Side-chain changes in a minibinder designed against GldH

The target was the gliding motility lipoprotein GldH from Bacteroides.

Target sequence: MISKLRNSIIITLSTLFLFSCENGSVYHSFKHVNPKGWSKHDTLSFEIGLKETAYRYNIRAQIRNLSSYAYQDLYLCIKSNIPDSTIWQTDTIKFQLINKEGEIIGKGWGDLYELSVPYRENILVKPGKYTIKISHEMKDNYLKGINDVGIKVE

Starting binder sequence: DDVELEGAEVEDGILSLKYRENGIISRLELPEAYLIKNYGVTAEEAKKDEKFQEKILKEFKKKQKQ

Predicted starting complex, target first:
């Protein structure tokens, strides 16, 4: 008889998948950018699938910077079709990464510092597929010191 | 409500409403097909009607808050 151990492993792995609660979020992803030069034309794209009945979500934008980041602020252009996939909204948002005292605001993790800020709060979104696109709006053609940009939906 | 409409443009059949809210500069892009379906207007007709632009923006922001 073929091994019952294989079937148990498959069921266990499937069960682990079903019970994997990722900090209560329904979507959490980071995109890597070249910290030696994030091109002004490099647009990050986050594809977000929401499957349940209409629900209220909070969306956070997350930034991981190196200690070598040269500015206090980071301007991002965030383009999104949440909550209506036919309507796009573009926001130019300032994120403070370093305060006036020269202290990095994000939480440290080796040489990376992670900042998480609200982008959308308590928005009603129907089931569907949505997109968030992020690029930087700094004057630099190649921005140094940014390692990752993330989106969390919870 | 501290939403301030700053202008409207039409490009490639898309009405773009520029506005400011709490220091954030934003644009709302409305395809002509959406405008015709939901309001019976073209993008160019909507560009000429500031009261209509304010109405759409307020309706959109209300949906985001509720």

All structures were predicted, and every statement about binding rests on computation from those structures rather than on measurement.

Mutant 1. The starting binder, which served as the template, received I24Y, F60I and K65E. I24, in strand 3, had lain at the margin of target D91, T92 and I93. In helix 3, F60 had rested against target I87, and K65 had grazed target R56 and N122. Following these changes, predicted binding to the target was reduced. Y24 reached target K94, I60 still met I87, and E65 remained peripheral, but binder L28 lost its contact with I87. Poorer packing around I87 may have contributed, although no single change could be held responsible.

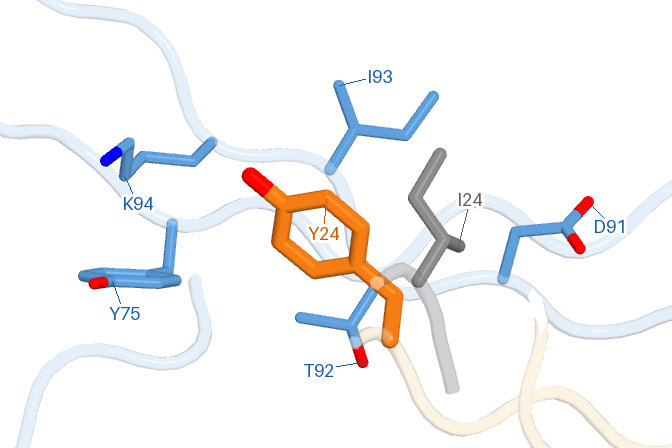
I24Y with target Y75, D91, T92, I93 and K94, showing the old side chain in gray, the new one in orange and target residues in blue. Each close-up shows one of several predicted models, with close polar atoms joined by dashes; the text follows the consensus of the predictions, so the two can differ.

Mutant 2. I25L altered a strand 3 residue whose backbone was hydrogen-bonded to that of target T92. With this change, the predicted affinity of the binder stayed about where it was, and the template was retained. L25 made the same backbone bond. Pairing between strands uses main-chain atoms, which probably explains why a similar side chain was tolerated.

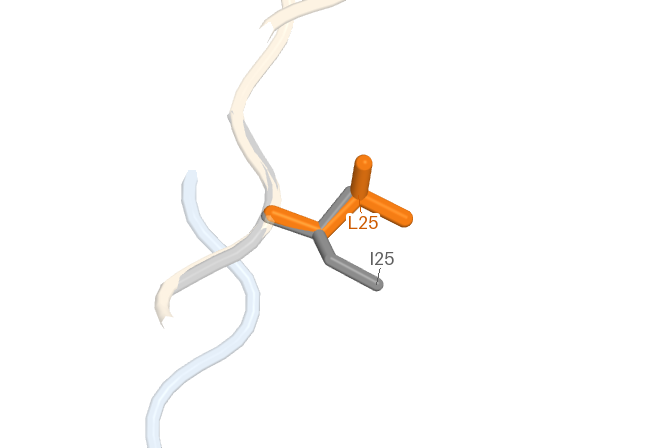
Close-up of I25L, with no target residue near enough to be drawn.

Mutant 3. L30R replaced a strand 3 leucine that had lain against I87, in a loop of the target. For the binder in complex with the target, this was predicted to be a strongly affinity-reducing change. The mutant could not be placed reliably, so its contacts were unknown. Binder L28, L30, Y34 and F60 all met I87 in the template, and a charged group was probably costly to bury in that hydrophobic cluster.

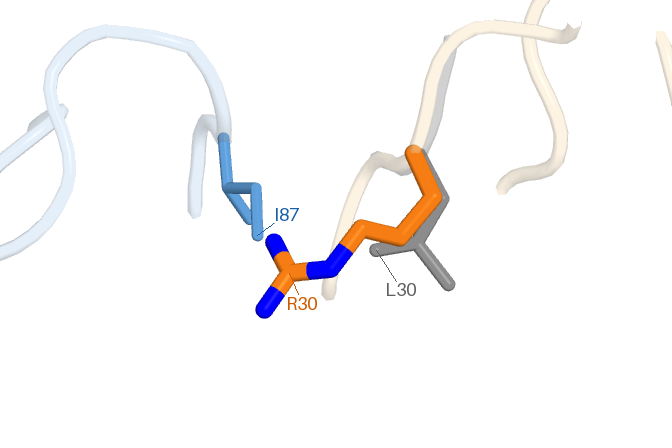
L30R laid onto the pose of the template, with target I87.

Mutant 4. E29Y changed a strand 3 residue that had formed a salt bridge with target K79, leaned on target W88 and hydrogen-bonded to the W88 backbone. With E29Y, the binder was predicted to rank alongside the template, and the change was not adopted. Y29 kept the backbone bond and the packing but lost the salt bridge. Either that charge pair contributed little, or an aromatic ring beside the tryptophan made up for it.

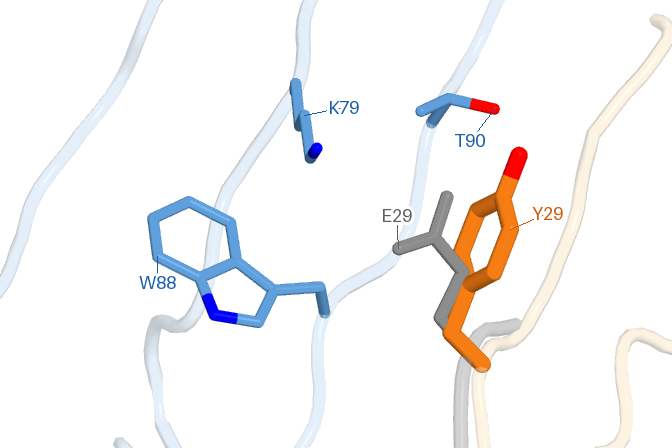
E29Y with target K79, W88 and T90.

Mutant 5. E29S placed a small polar residue at the same position, where glutamate had engaged target K79 and W88. Engineered into the template, it loosened predicted binding. Like tyrosine, serine kept the backbone bond and contact with W88 while losing the salt bridge, so the types of contact did not distinguish the two. Possibly serine was too short to offset the lost charge pair by covering the target surface.

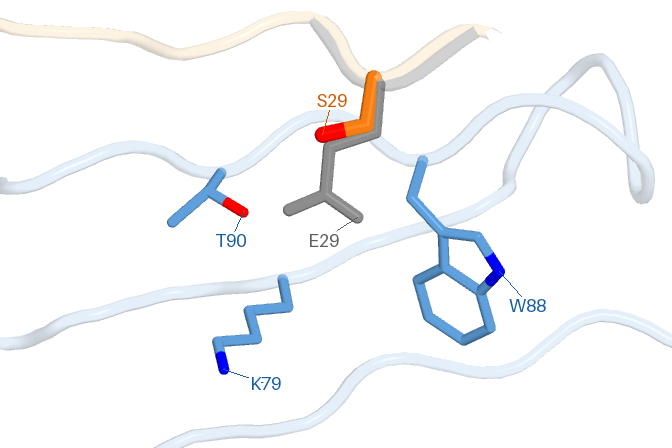
E29S with target K79, W88 and T90.

Mutant 6. Q64E added a negative charge in helix 3, where glutamine had hydrogen-bonded to target Q89. The mutant behaved computationally as a binder roughly equivalent to the template and was not carried forward. E64 formed a salt bridge with target R120 in place of the hydrogen bond, while the bridge between binder E29 and target K79 disappeared. These gains and losses may have cancelled.

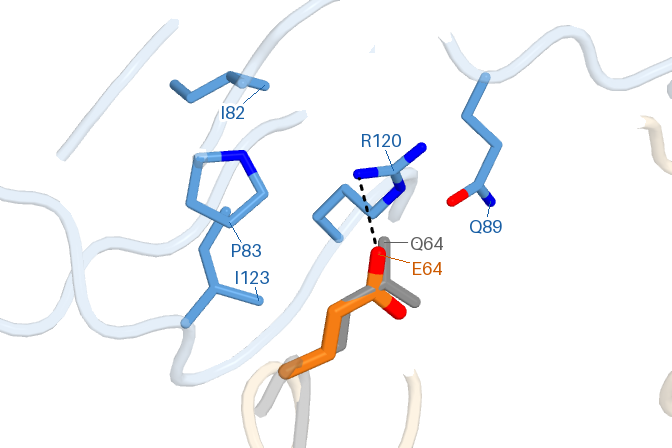
Q64E with target I82, P83, Q89, R120 and I123.

Mutant 7. S26N enlarged a strand 3 residue that had hydrogen-bonded to target D91. Following this change, predicted binding was greatly reduced, and no dependable model of the complex emerged. Asparagine can also donate hydrogen bonds, so polarity alone seemed insufficient. Position 26 lay between binder I25 and R27, both paired with the target backbone, and a larger side chain may have hindered the close approach of the strands.

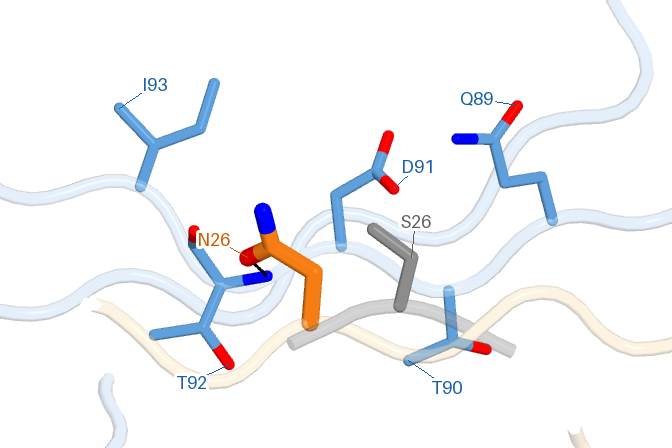
S26N with target Q89, T90, D91, T92 and I93.

Mutant 8. S26K exchanged the same serine, the hydrogen-bond partner of target D91, for a long cationic residue. With S26K, the predicted affinity fell sharply, and the position of the binder on the target was uncertain. Although lysine could in principle pair with aspartate, the result suggested that fit mattered more here than complementary charge.

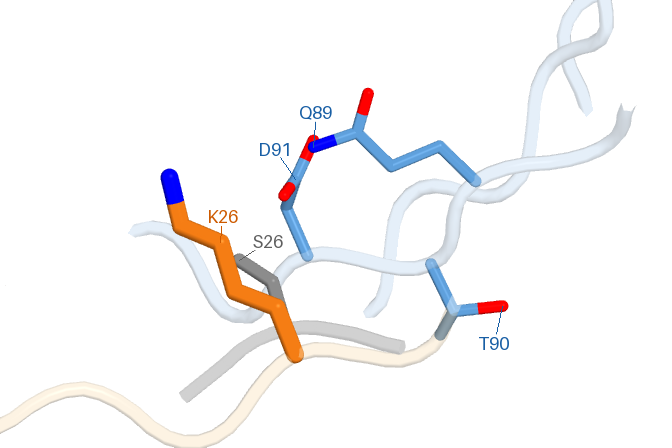
S26K with target Q89, T90 and D91.

Mutant 9. S26G removed the side chain that had bonded to target D91. This was computed to be an affinity-reducing change, though a less severe one than asparagine or lysine. G26 made only faint contact with target T90 and D91, while binder Y19 gained a hydrogen bond to D91 and binder I24 settled against target T92. Glycine presumably fitted the space but lacked the hydroxyl and made the strand more flexible. Serine, both small and able to bond, stayed in the template.

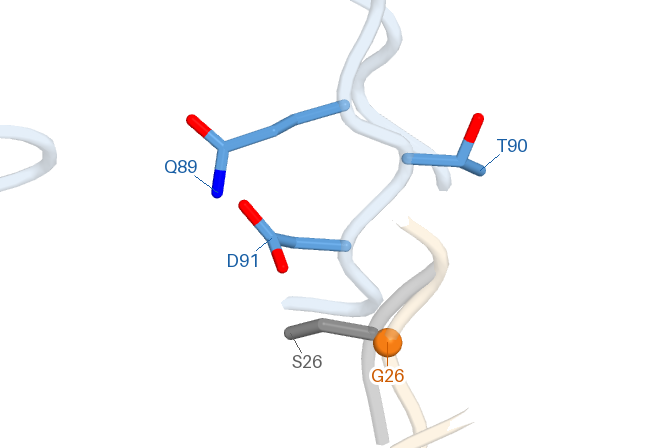
S26G with target Q89, T90 and D91.

Mutant 10. P31L replaced a strand 3 proline that had only brushed target T86. With P31L, the binder was predicted to rank far below the template, and it had no well-defined placement on the target. So light a contact did not explain the size of the effect. Proline restricts the backbone and may have shaped the turn from strand 3 into helix 1, between binder L30 and Y34.

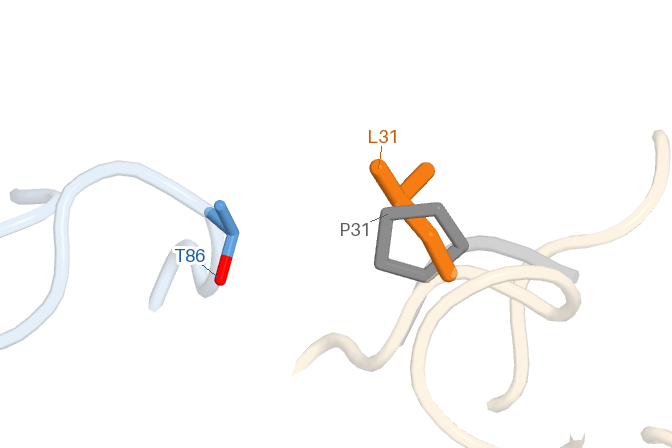
P31L with target T86.

Mutant 11. I25T, R27K and F60S were made together. In strand 3, I25 had paired with the backbone of target T92, and R27 had both paired with and rested against target T90. F60, in helix 3, had contacted target I87. Engineered into the template, the set roughly preserved predicted binding and was not adopted. T25 and K27 kept the contacts of their predecessors, whereas S60 scarcely reached I87 and binder L28 lost touch with it. The aromatic ring at position 60 thus appeared dispensable, unless the other changes compensated. The L28 contact had also been lost in mutant 1, so its absence alone was unlikely to explain that earlier decline.

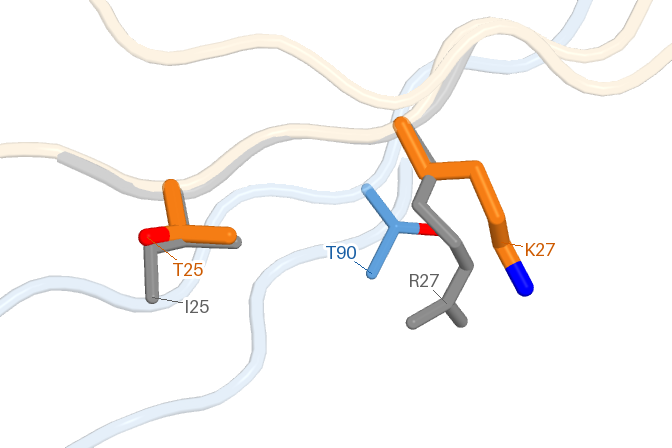
R27K and I25T with target T90.

Mutant 12. L28F and L30Q in strand 3 were combined with Y34R in helix 1. All the original residues had clustered around target I87. The mutant behaved as a severely compromised binder in the prediction, and its contacts could not be assigned with confidence. Added bulk, polarity and charge together probably disrupted the hydrophobic cluster. This agreed with the L30R result, although the individual effects were not separable.

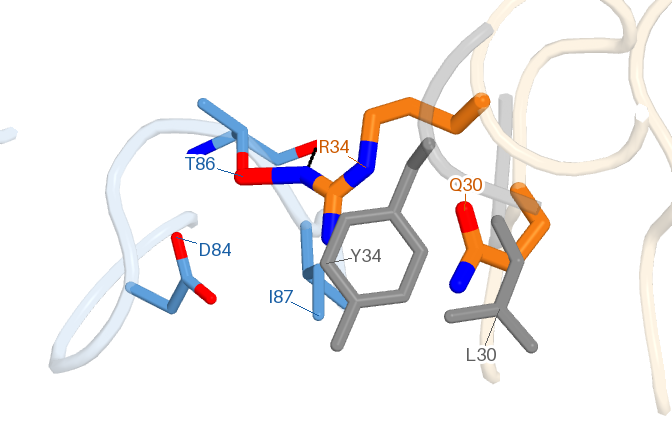
Y34R and L30Q with target D84, T86 and I87.

Mutant 13. Y19I, R27E and Y34R were introduced together. Y19, in strand 2, had hydrogen-bonded to target Q89, R27 had paired with and lain against target T90, and Y34 had contacted target I87. Following these changes, predicted binding was greatly reduced, leaving no trustworthy bound structure. Loss of the Y19 hydroxyl, charge reversal at position 27 or a charge beside I87 could each have contributed. Y34R was shared with mutant 12 but was never tested alone.

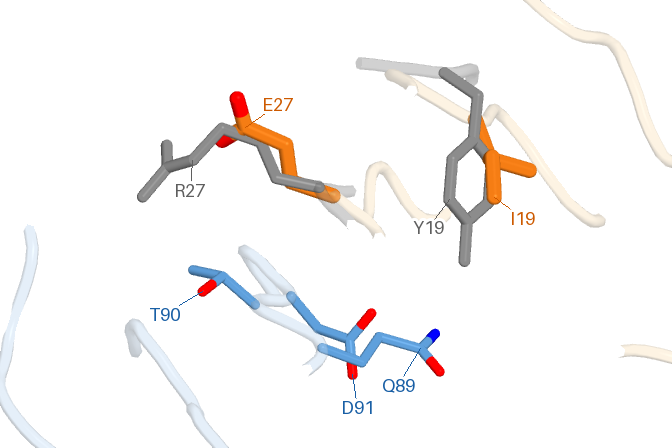
R27E and Y19I with target Q89, T90 and D91.

Mutant 14. F60R replaced the helix 3 phenylalanine that had rested against target I87. With F60R, the predicted affinity rose substantially, and this mutant became the template. R60 hydrogen-bonded to target Q89, while binder Q64 gave up its own bond to that residue. Position 60 apparently lay at the rim of the hydrophobic cluster, where a long side chain with a hydrogen-bonding tip could reach polar target groups. Neither isoleucine nor serine, each tried earlier with other changes, offered that combination.

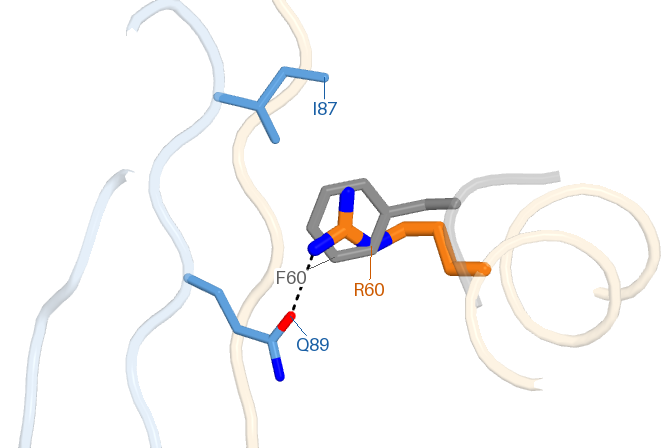
F60R with target I87 and Q89.

Mutant 15. I24S was made in the new template, at a strand 3 position only loosely in contact with target D91, T92 and I93. It was predicted to be an affinity-reducing change and was dropped. S24 remained marginally near T92 and I93, and the small shift in contacts did not account for the result. Isoleucine, which favors strand conformations, may have helped to hold this part of the binder in shape.

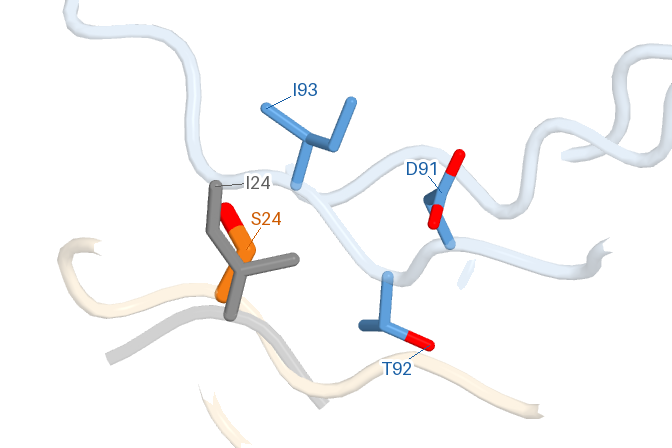
I24S with target D91, T92 and I93.

Mutant 16. R27K, F52M and Q64M were added to the template carrying F60R. R27 had paired with the backbone of target T90. In helix 3, F52 had made no consistent target contact, and Q64 now only skirted target R120, E121, N122 and I123. With these changes, the binder was predicted to rank above the template, which it replaced. K27 kept the backbone bond, and M52 likewise had no stable target contact. M64 nestled against target P83, R120 and I123, and binder K63 gained a salt bridge with target D84. A flexible nonpolar side chain plausibly suited the surface offered by proline, isoleucine and the aliphatic stem of arginine, but the contribution of Q64M was not isolated.

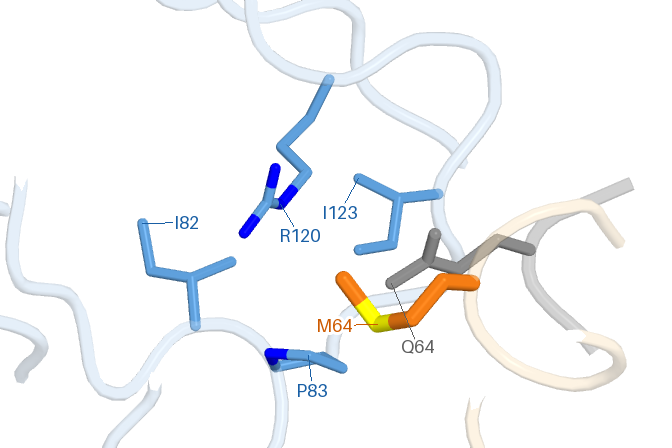
Q64M with target I82, P83, R120 and I123.

Mutant 17. S26I, P31R and K63N were combined. In strand 3 of the template, S26 had hydrogen-bonded to target D91 and P31 had rested against target T86, while K63, in helix 3, had bridged to target D84. Engineered into the template, these changes greatly loosened predicted binding, and the complex could not be modelled with confidence. Enlarging S26 and replacing P31 had each been unfavorable before, and asparagine could not form the salt bridge. Any or all of these might have been responsible.

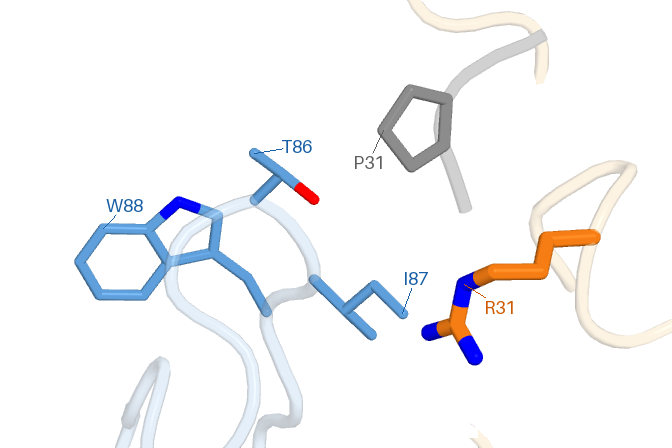
P31R laid onto the pose of the template, with target T86, I87 and W88.

The best design overall was mutant 16, which differed from the start by R27K, F52M, F60R and Q64M. It was predicted to bind far better than the starting binder, and its interface was modelled with confidence. In that model, binder R60 also formed a salt bridge with target D84, and binder L28 lay against target Q89.

Final binder sequence: DDVELEGAEVEDGILSLKYRENGIISKLELPEAYLIKNYGVTAEEAKKDEKMQEKILKERKKKMKQ

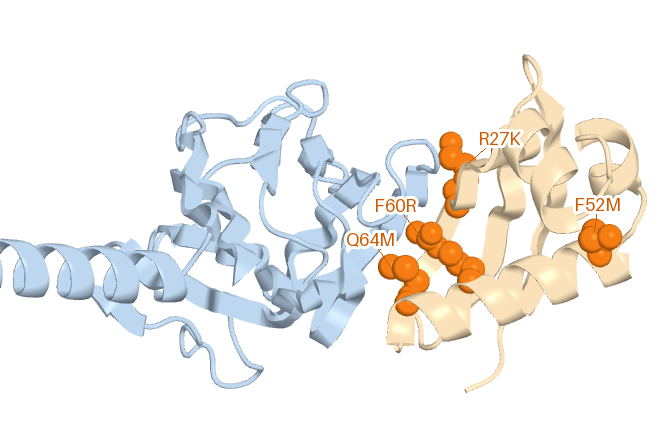
The whole final complex, with the target in pale blue, the binder in pale orange and side chains that differ from the start as orange spheres.

Taken together, the predictions favored a binder strand paired through positions 25, 27 and 29 with the backbone of target T92, T90 and W88. These positions tolerated some substitution, although position 29 did better with glutamate or tyrosine than with serine. The preferred design kept serine at position 26 for target D91, proline at 31 beside target T86, and isoleucine at 24. It covered target I87 with the hydrophobic side chains of L30 and Y34, and bonded to target Q89 through Y19 and to target R56 through the backbone of Q66.

On helix 3, the predictions most clearly favored arginine at position 60, reaching target Q89 and D84. With less direct support, they favored lysine at 63 near D84 and methionine at 64 against target P83, R120 and I123. They disfavored enlarging or removing the side chain of binder S26, replacing P31, shrinking I24 or E29 to serine, and placing a charge at position 30, within the hydrophobic cluster around target I87.